Engineer: The target is fish GADD45 alpha: MCNMTFEEPCGDNATERMDSVEKALEEVLTAALPQGCITVGVYEAAKSLNVDPDNVVLCLLATDEEDVKDVALQIHFTLIQAFCCENDINIFRVNNMRRLAEILEGVKPGGESMDLHCVLVTNPQSSTWKDPALGKLNRFCRDSRGLDQWVPVINLPER

The starting binder is: DKEFIDLLKLFLEMAEKLIKKLKKRIKEMDKDGDGGSARKKFMKFMLKEIMEDKEKLKKILKAYA

In silico complex, binder last:
């Protein structure tokens, strides 16, 4: 009988690492918001990426269940993902669009609905981010690409 | 509508930039003797997918014309 079939791999599991990554993402977004370093919307994101990709630090893609049938949106997502990878821009998918909306509530004061399908974080006036939270996100992206090159998924927990 | 047409045009521009970059990288890999590598095969696959997506965007844009 092979003893390897009943042994469960444990250790530093995805839950612990994902929890740290989730907190890091919230910290970066919360810090970027008052500095005016947040761009929301697929149109505004595509514009920024085409004009000045070197200024973009982080890209987030978010979908809900209805979006899977939107062929144009899926094409736009594929192109954004490829563009970010080719320009060495870290990119994630976010599973909780509602929580993302709560974090970004102040981006468009005035009650306008926000297109949260794509959100960019750009560099502040001081040229580069030195926040350790961004370092954690960058390491997570690098490690994920070493495994399968897919855009990793981050959960933003309720609260 | 005009906003959607503008969006399609932005993504067509992005696709053209990607195609140009990928073709250049594949050509550079040929010069380095990497012609059969798994990475080069993957980049060729990506290039094909992006060219197909560009054609799909063109069809959508034509339908709005």
């Amino acid at each position: 009988m092979c003893n390897m079939t009943f042994e469960e791999p444990c250790g530093d599991n995805a839950t612990e690492r994902m929890d740290s990554v989730e907190k890091a993402l919230e910290e970066v977004l919360t810090a970027a918001l008052p500095q005016g370093c947040i761009t929301v919307g697929v149109y505004e994101a595509a514009k920024s990426l085409n004009v000045d990709p070197d200024n973009v630090v982080l890209c987030l893609l978010a979908t809900d269940e209805e979006d899977v049938k939107d062929v144009a949106l899926q094409i736009h997502f594929t192109l954004i993902q490829a563009f970010c990878c080719e320009n060495d821009i870290n990119i994630f998918r976010v599973n909780n669009m509602r929580r993302l909306a709560e974090i970004l509530e102040g981006v468009k004061p005035g009650g306008e609905s926000m297109d949260l399908h794509c959100v960019l974080v750009t560099n502040p006036q001081s040229s580069t981010w030195k926040d350790p939270a961004l370092g954690k996100l960058n390491r997570f992206c690098r490690d994920s690409r070493g495994l399968d090159q897919w855009v990793p998924v981050i959960n933003l927990p309720e609260r | 509508d005009k906003e959607f047409i503008d969006l399609l045009k932005l993504f067509l521009e992005m696709a053209e930039k990607l195609i140009k970059k990928l073709k250049k990288r594949i050509k550079e890999m040929d010069k380095d003797g990497d012609g059969g590598s798994a990475r080069k095969k993957f980049m060729k696959f990506m290039l094909k997918e992006i060219m197909e997506d560009k054609e799909k965007l063109k069809k959508i844009l034509k339908a709005y014309a």

Where do they meet?

Analyst: The binder's first helix lies along a largely nonpolar, helical patch of the target, from Tyr43 past Leu79 and Phe83 to Glu86. Its second helix touches the target's Ile75 and Leu79. Every structure and outcome here is computed, not measured. Each mutant is built on the reference, the best design so far, and compared with it.

Engineer: Does methionine in place of Ile60 improve binding, or is it a liability?

Analyst: It improves predicted binding and becomes the reference. On the second helix, isoleucine only grazes the target's Ala72 and Ile75. Methionine settles against Ala72, probably because its unbranched chain reaches farther.

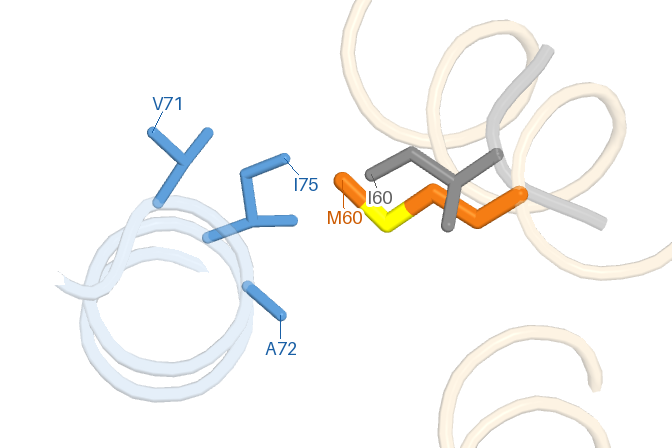
Methionine (orange, new) in place of Ile60 (gray, old), with the target's Val71, Ala72 and Ile75 (blue). The close-ups each come from a single predicted structure, whose polar contacts are dashed; the discussion ignores those that don't recur across predictions.

Engineer: How does the mutant with tyrosine in place of Met14 and asparagine in place of Asp53 compare?

Analyst: Its predicted affinity falls far short. Tyrosine hydrogen-bonds to the target's Ala46 backbone but loses methionine's contacts with Leu49 and Ile80, perhaps being too rigid for that hollow. Asparagine keeps aspartate's contact with the target's Ile75.

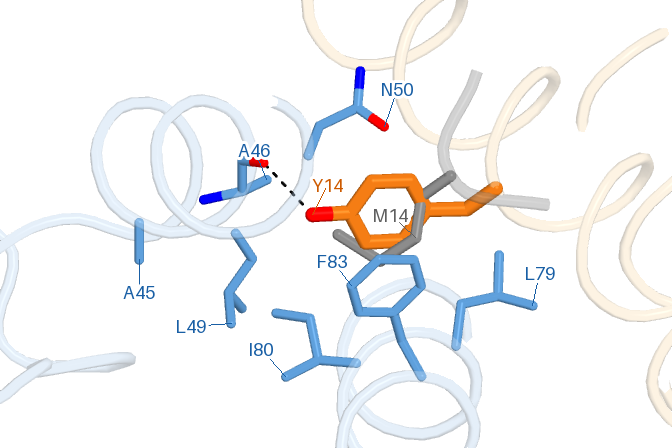
Tyrosine in place of Met14, with the target's Ala46, Leu49 and Ile80.

Engineer: Do methionine in place of Arg39 and phenylalanine in place of Leu57 leave affinity intact?

Analyst: No, predicted affinity drops sharply. Methionine finds the target's Trp150, where arginine has no steady partner, and phenylalanine extends leucine's Ile75 contact to His76 and Leu79. Those gains don't explain the drop, though the first helix loses some contacts.

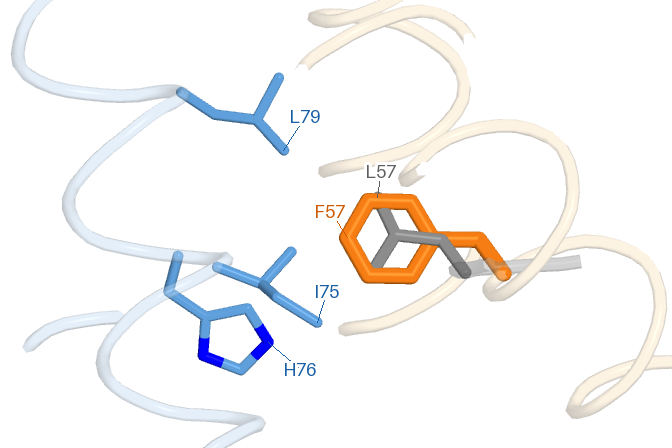
Phenylalanine in place of Leu57, with the target's Ile75, His76 and Leu79.

Engineer: Do phenylalanine in place of Arg39 and tyrosine in place of Asp53 help or hurt?

Analyst: They are a large predicted liability. Phenylalanine reaches the target's Trp150 and tyrosine adds Thr78 to Ile75, but the binder's Phe11 leaves the target's Val42. Added bulk on the second helix may unseat the first.

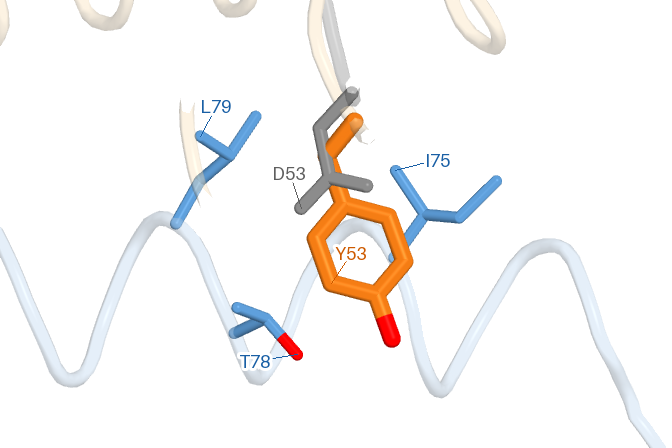
Tyrosine in place of Asp53, with the target's Ile75 and Thr78.

Engineer: How do methionine in place of Leu10 and leucine in place of Met14 compare?

Analyst: They fall short in the predictions. Both first-helix positions lose the target's Ala46, and position 14 also loses Leu49, Leu79 and Ile80. The chemistry stays nonpolar, so shape likely matters.

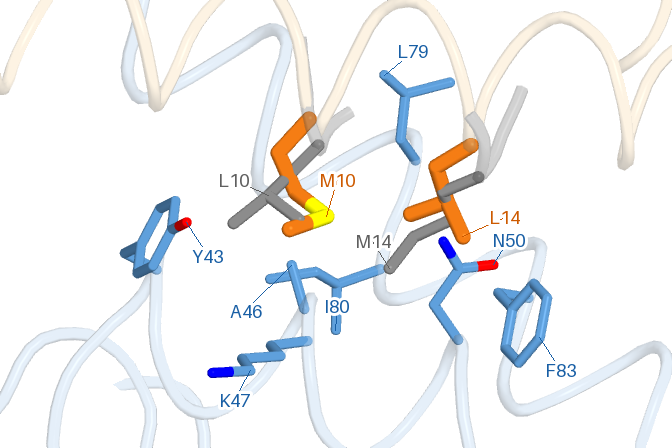
Methionine in place of Leu10 and leucine in place of Met14, with the target's Ala46, Leu79 and Ile80.

Engineer: Does affinity hold with threonine in place of Leu7 and arginine in place of Phe45?

Analyst: Predicted affinity actually increases, and both edits carry forward. Threonine keeps only the target's His76, giving up Val42 and Tyr43, while neither residue at 45 makes steady contact. The binder's Met60 gains the target's Val71, but the contacts don't clearly explain the improvement.

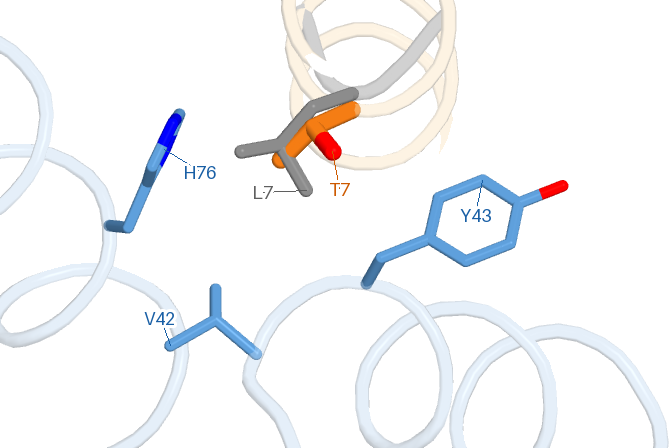
Threonine in place of Leu7, with the target's Val42, Tyr43 and His76.

Engineer: Are tyrosine in place of Phe11 and lysine in place of Leu22 an improvement or a liability?

Analyst: A predicted liability. Tyrosine hydrogen-bonds to the target's His76 but loses Val42 and Ile80, and lysine turns packing against Glu86 into a salt bridge. These polar links may not repay the lost nonpolar contact.

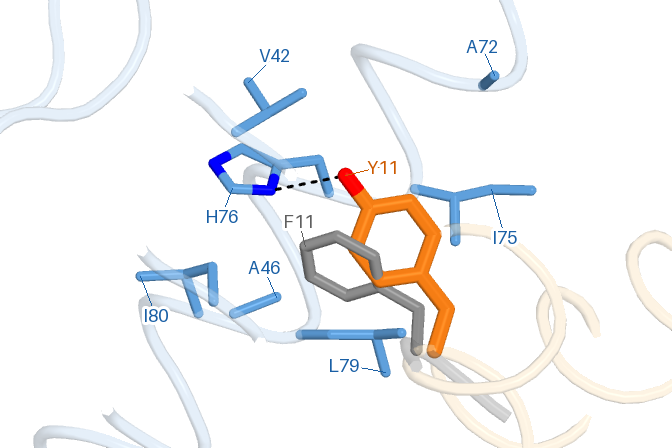
Tyrosine in place of Phe11, with the target's Val42, His76 and Ile80.

Engineer: Where do tyrosine in place of Lys17 and tryptophan in place of Leu57 stand?

Analyst: Far below the reference in predicted affinity. Position 17 trades a hydrogen bond to the target's Asn50 backbone for packing on Phe83. Tryptophan adds the target's His76, which the binder's Thr7 loses, suggesting crowding.

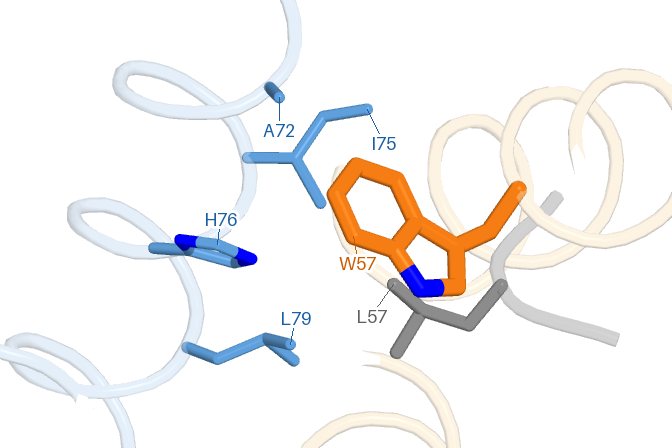
Tryptophan in place of Leu57, with the target's Ile75 and His76.

Engineer: Is affinity preserved with glutamine in place of Phe11 and tyrosine in place of Leu22?

Analyst: It is predicted to rise, making this the reference. Glutamine gives up the target's Val42, Ala46 and Ile80 but hydrogen-bonds to His76 and the Ala72 backbone. Tyrosine keeps leucine's contact with the target's Glu86, packs on Ala82 and hydrogen-bonds to its backbone. Either edit could be responsible.

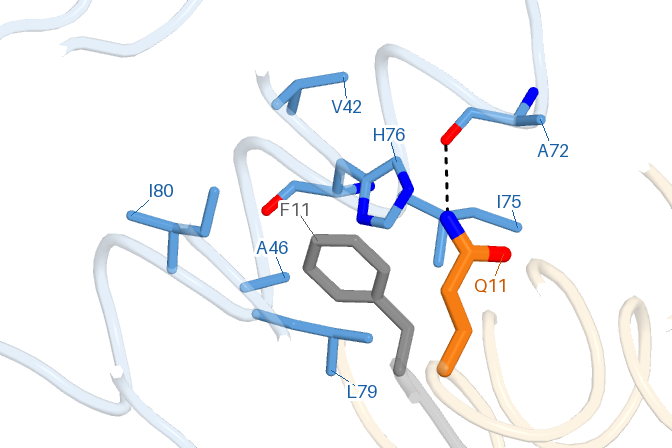
Glutamine in place of Phe11, with the target's Ala72 and His76.

Engineer: Does arginine in place of Lys21 help or hurt?

Analyst: Neither; it is predicted to be about neutral, so lysine stays. Both long, positive side chains rest against the target's Glu86.

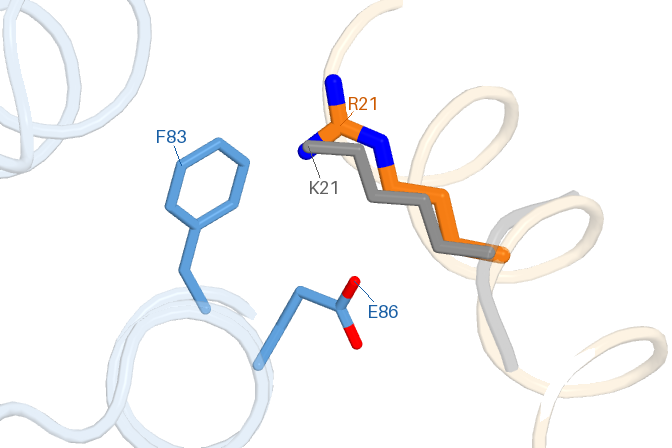
Arginine in place of Lys21, with the target's Phe83 and Glu86.

Engineer: How do isoleucine in place of Leu10 and leucine in place of Tyr22 compare?

Analyst: Their predicted binding is much weaker. Isoleucine loses the target's Lys47 and Asn50. Leucine, shorter than tyrosine and without a hydroxyl, loses Ala82 and hardly reaches Glu86. Both losses may contribute.

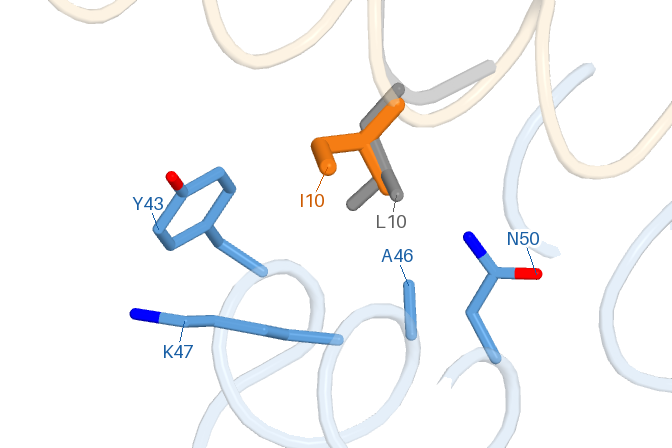
Isoleucine in place of Leu10, with the target's Tyr43, Lys47 and Asn50.

Engineer: Do leucine in place of Met46 and leucine in place of Asp53 leave affinity intact?

Analyst: No, predicted affinity drops. Position 46 keeps the target's Ala82 but loses Thr78, which position 53 picks up. The binder's Ile50 and Leu57 also lose contacts, hinting that the second helix sits less snugly.

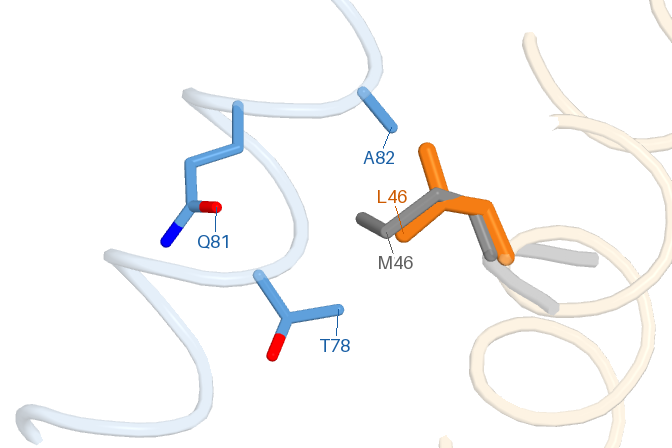
Leucine in place of Met46, with the target's Thr78 and Ala82.

Engineer: Do isoleucine in place of Leu18 and asparagine in place of Lys21 improve binding?

Analyst: They are roughly neutral in the predictions and aren't kept. Isoleucine holds the target's Ala82 and Phe83 but loses Leu79, and asparagine scarcely reaches Glu86. Lysine's contact there seems dispensable.

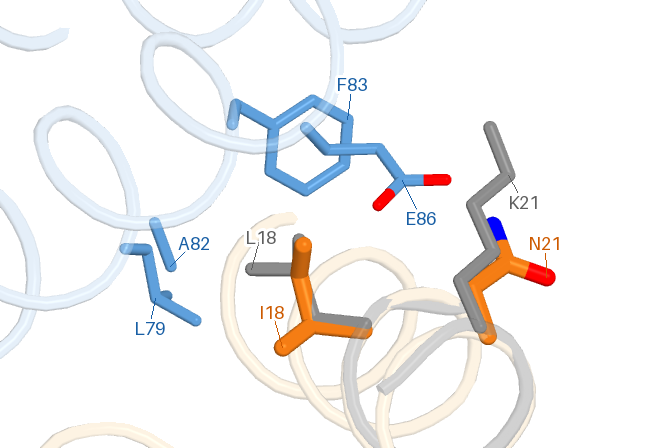
Isoleucine in place of Leu18 and asparagine in place of Lys21, with the target's Leu79, Phe83 and Glu86.

Engineer: How do leucine in place of Thr7 and methionine in place of Leu57 measure up?

Analyst: They fall short in predicted affinity. Position 7 moves from the target's His76 to Tyr43, and methionine adds Leu79 to Ile75. The binder's Gln11 loses its hydrogen bond to the target's Ala72, a possible cost.

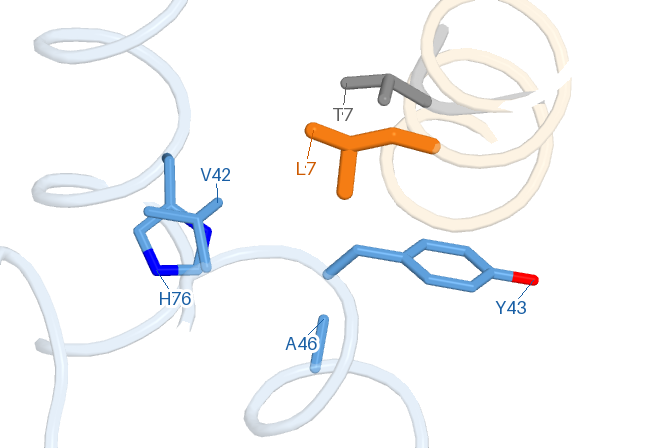
Leucine in place of Thr7, with the target's Tyr43 and His76.

Engineer: Does affinity hold with tyrosine in place of Leu10 and isoleucine in place of Leu57?

Analyst: No, it is predicted to fall. Isoleucine keeps the target's Ile75, but tyrosine loses Asn50, as do the binder's Glu13 and Met14. The larger ring may displace this stretch of helix.

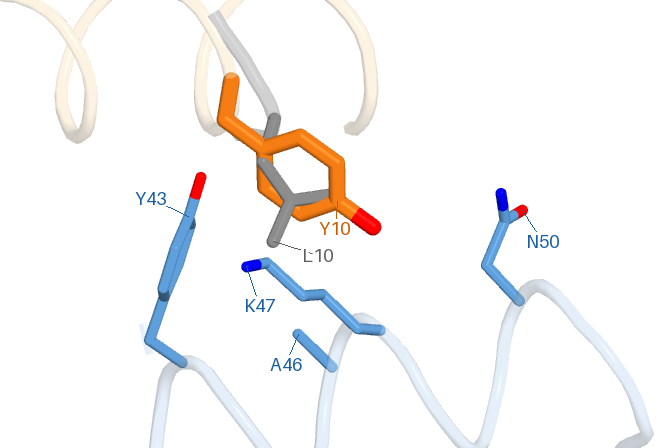
Tyrosine in place of Leu10, with the target's Tyr43, Ala46 and Asn50.

Engineer: Are glutamate in place of Arg39 and tyrosine in place of Phe42 a gain or a liability?

Analyst: Neither; predicted binding barely changes, so the reference stands. Arginine by now forms a salt bridge with the target's Asp88 and a hydrogen bond to the Cys85 backbone; glutamate loses both. Tyrosine keeps phenylalanine's packing on the target's Cys85 and Trp150 and hydrogen-bonds to Gln81, possibly compensating.

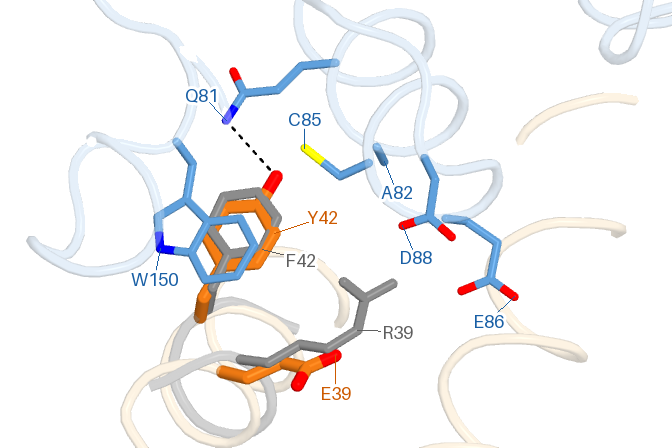
Glutamate in place of Arg39 and tyrosine in place of Phe42, with the target's Gln81, Asp88 and Trp150.

Engineer: How does alanine in place of Phe42 compare?

Analyst: It falls far short in predicted affinity. Alanine reaches neither Cys85 nor Trp150 on the target, and the binder's Tyr22 loses its hydrogen bond. As a lone edit, it suggests the ring anchors this end of the interface.

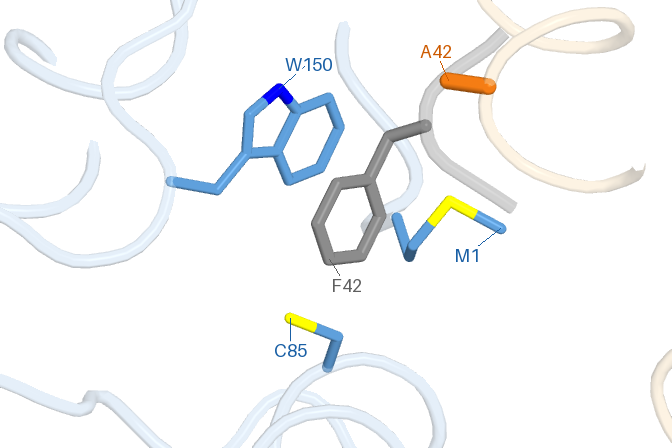
Alanine in place of Phe42, with the target's Cys85 and Trp150.

Engineer: Do phenylalanine in place of Gln11 and leucine in place of Ala38 leave affinity intact?

Analyst: Predicted affinity actually increases, and both are kept. Phenylalanine trades glutamine's hydrogen bonds for renewed packing on the target's Val42, Ala46 and Ile80. Alanine only brushes the target's Trp150, whereas leucine rests against Asp148 in that loop. The credit can't be divided.

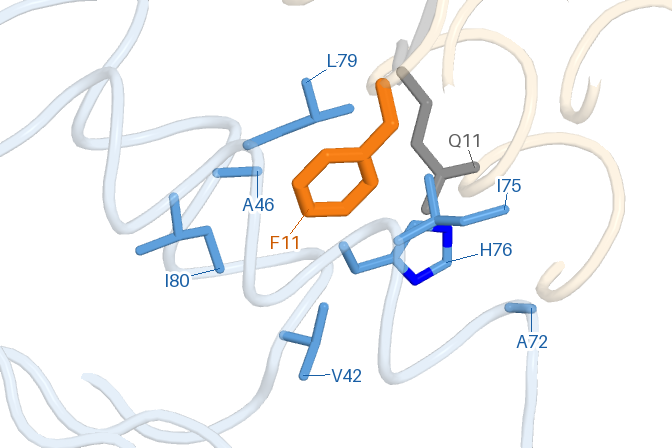
Phenylalanine in place of Gln11, with the target's Val42, Ala46 and Ile80.

Engineer: Which design is best overall?

Analyst: That last mutant, predicted to bind far better than the start. It carries Thr7, Tyr22, Leu38, Arg45 and Met60, with Phe11 restored: DKEFIDTLKLFLEMAEKLIKKYKKRIKEMDKDGDGGSLRKKFMKRMLKEIMEDKEKLKKMLKAYA

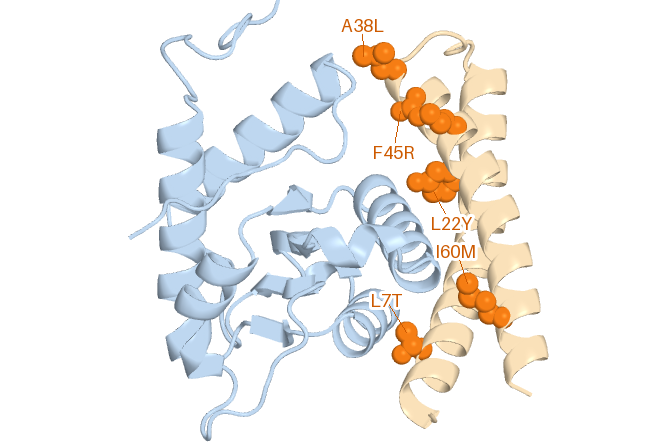
The final complex, with the target pale blue, the binder pale orange and side chains that differ from the start as orange spheres.

Engineer: What does this target want from a binder?

Analyst: The predictions favor a nonpolar first-helix face of Leu10, Phe11, Met14 and Leu18 over the target's Ala46, Leu79 and Phe83, though glutamine is workable at 11. They favor small Thr7 by the target's His76, and Tyr22 bonding to its Ala82 backbone. On the second helix, they favor an aromatic ring at 42 against the target's Cys85 and Trp150, flexible Met60 by Ala72, and possibly Leu38 by the loop. Binder position 21 is tolerant.

Avoid removing the ring at 42, and be wary of replacing the binder's Leu10, Met14, Asp53 or Leu57, especially with aromatics. Every such mutant is predicted to bind more weakly, even when it adds contacts, although those replacements all come paired with another edit.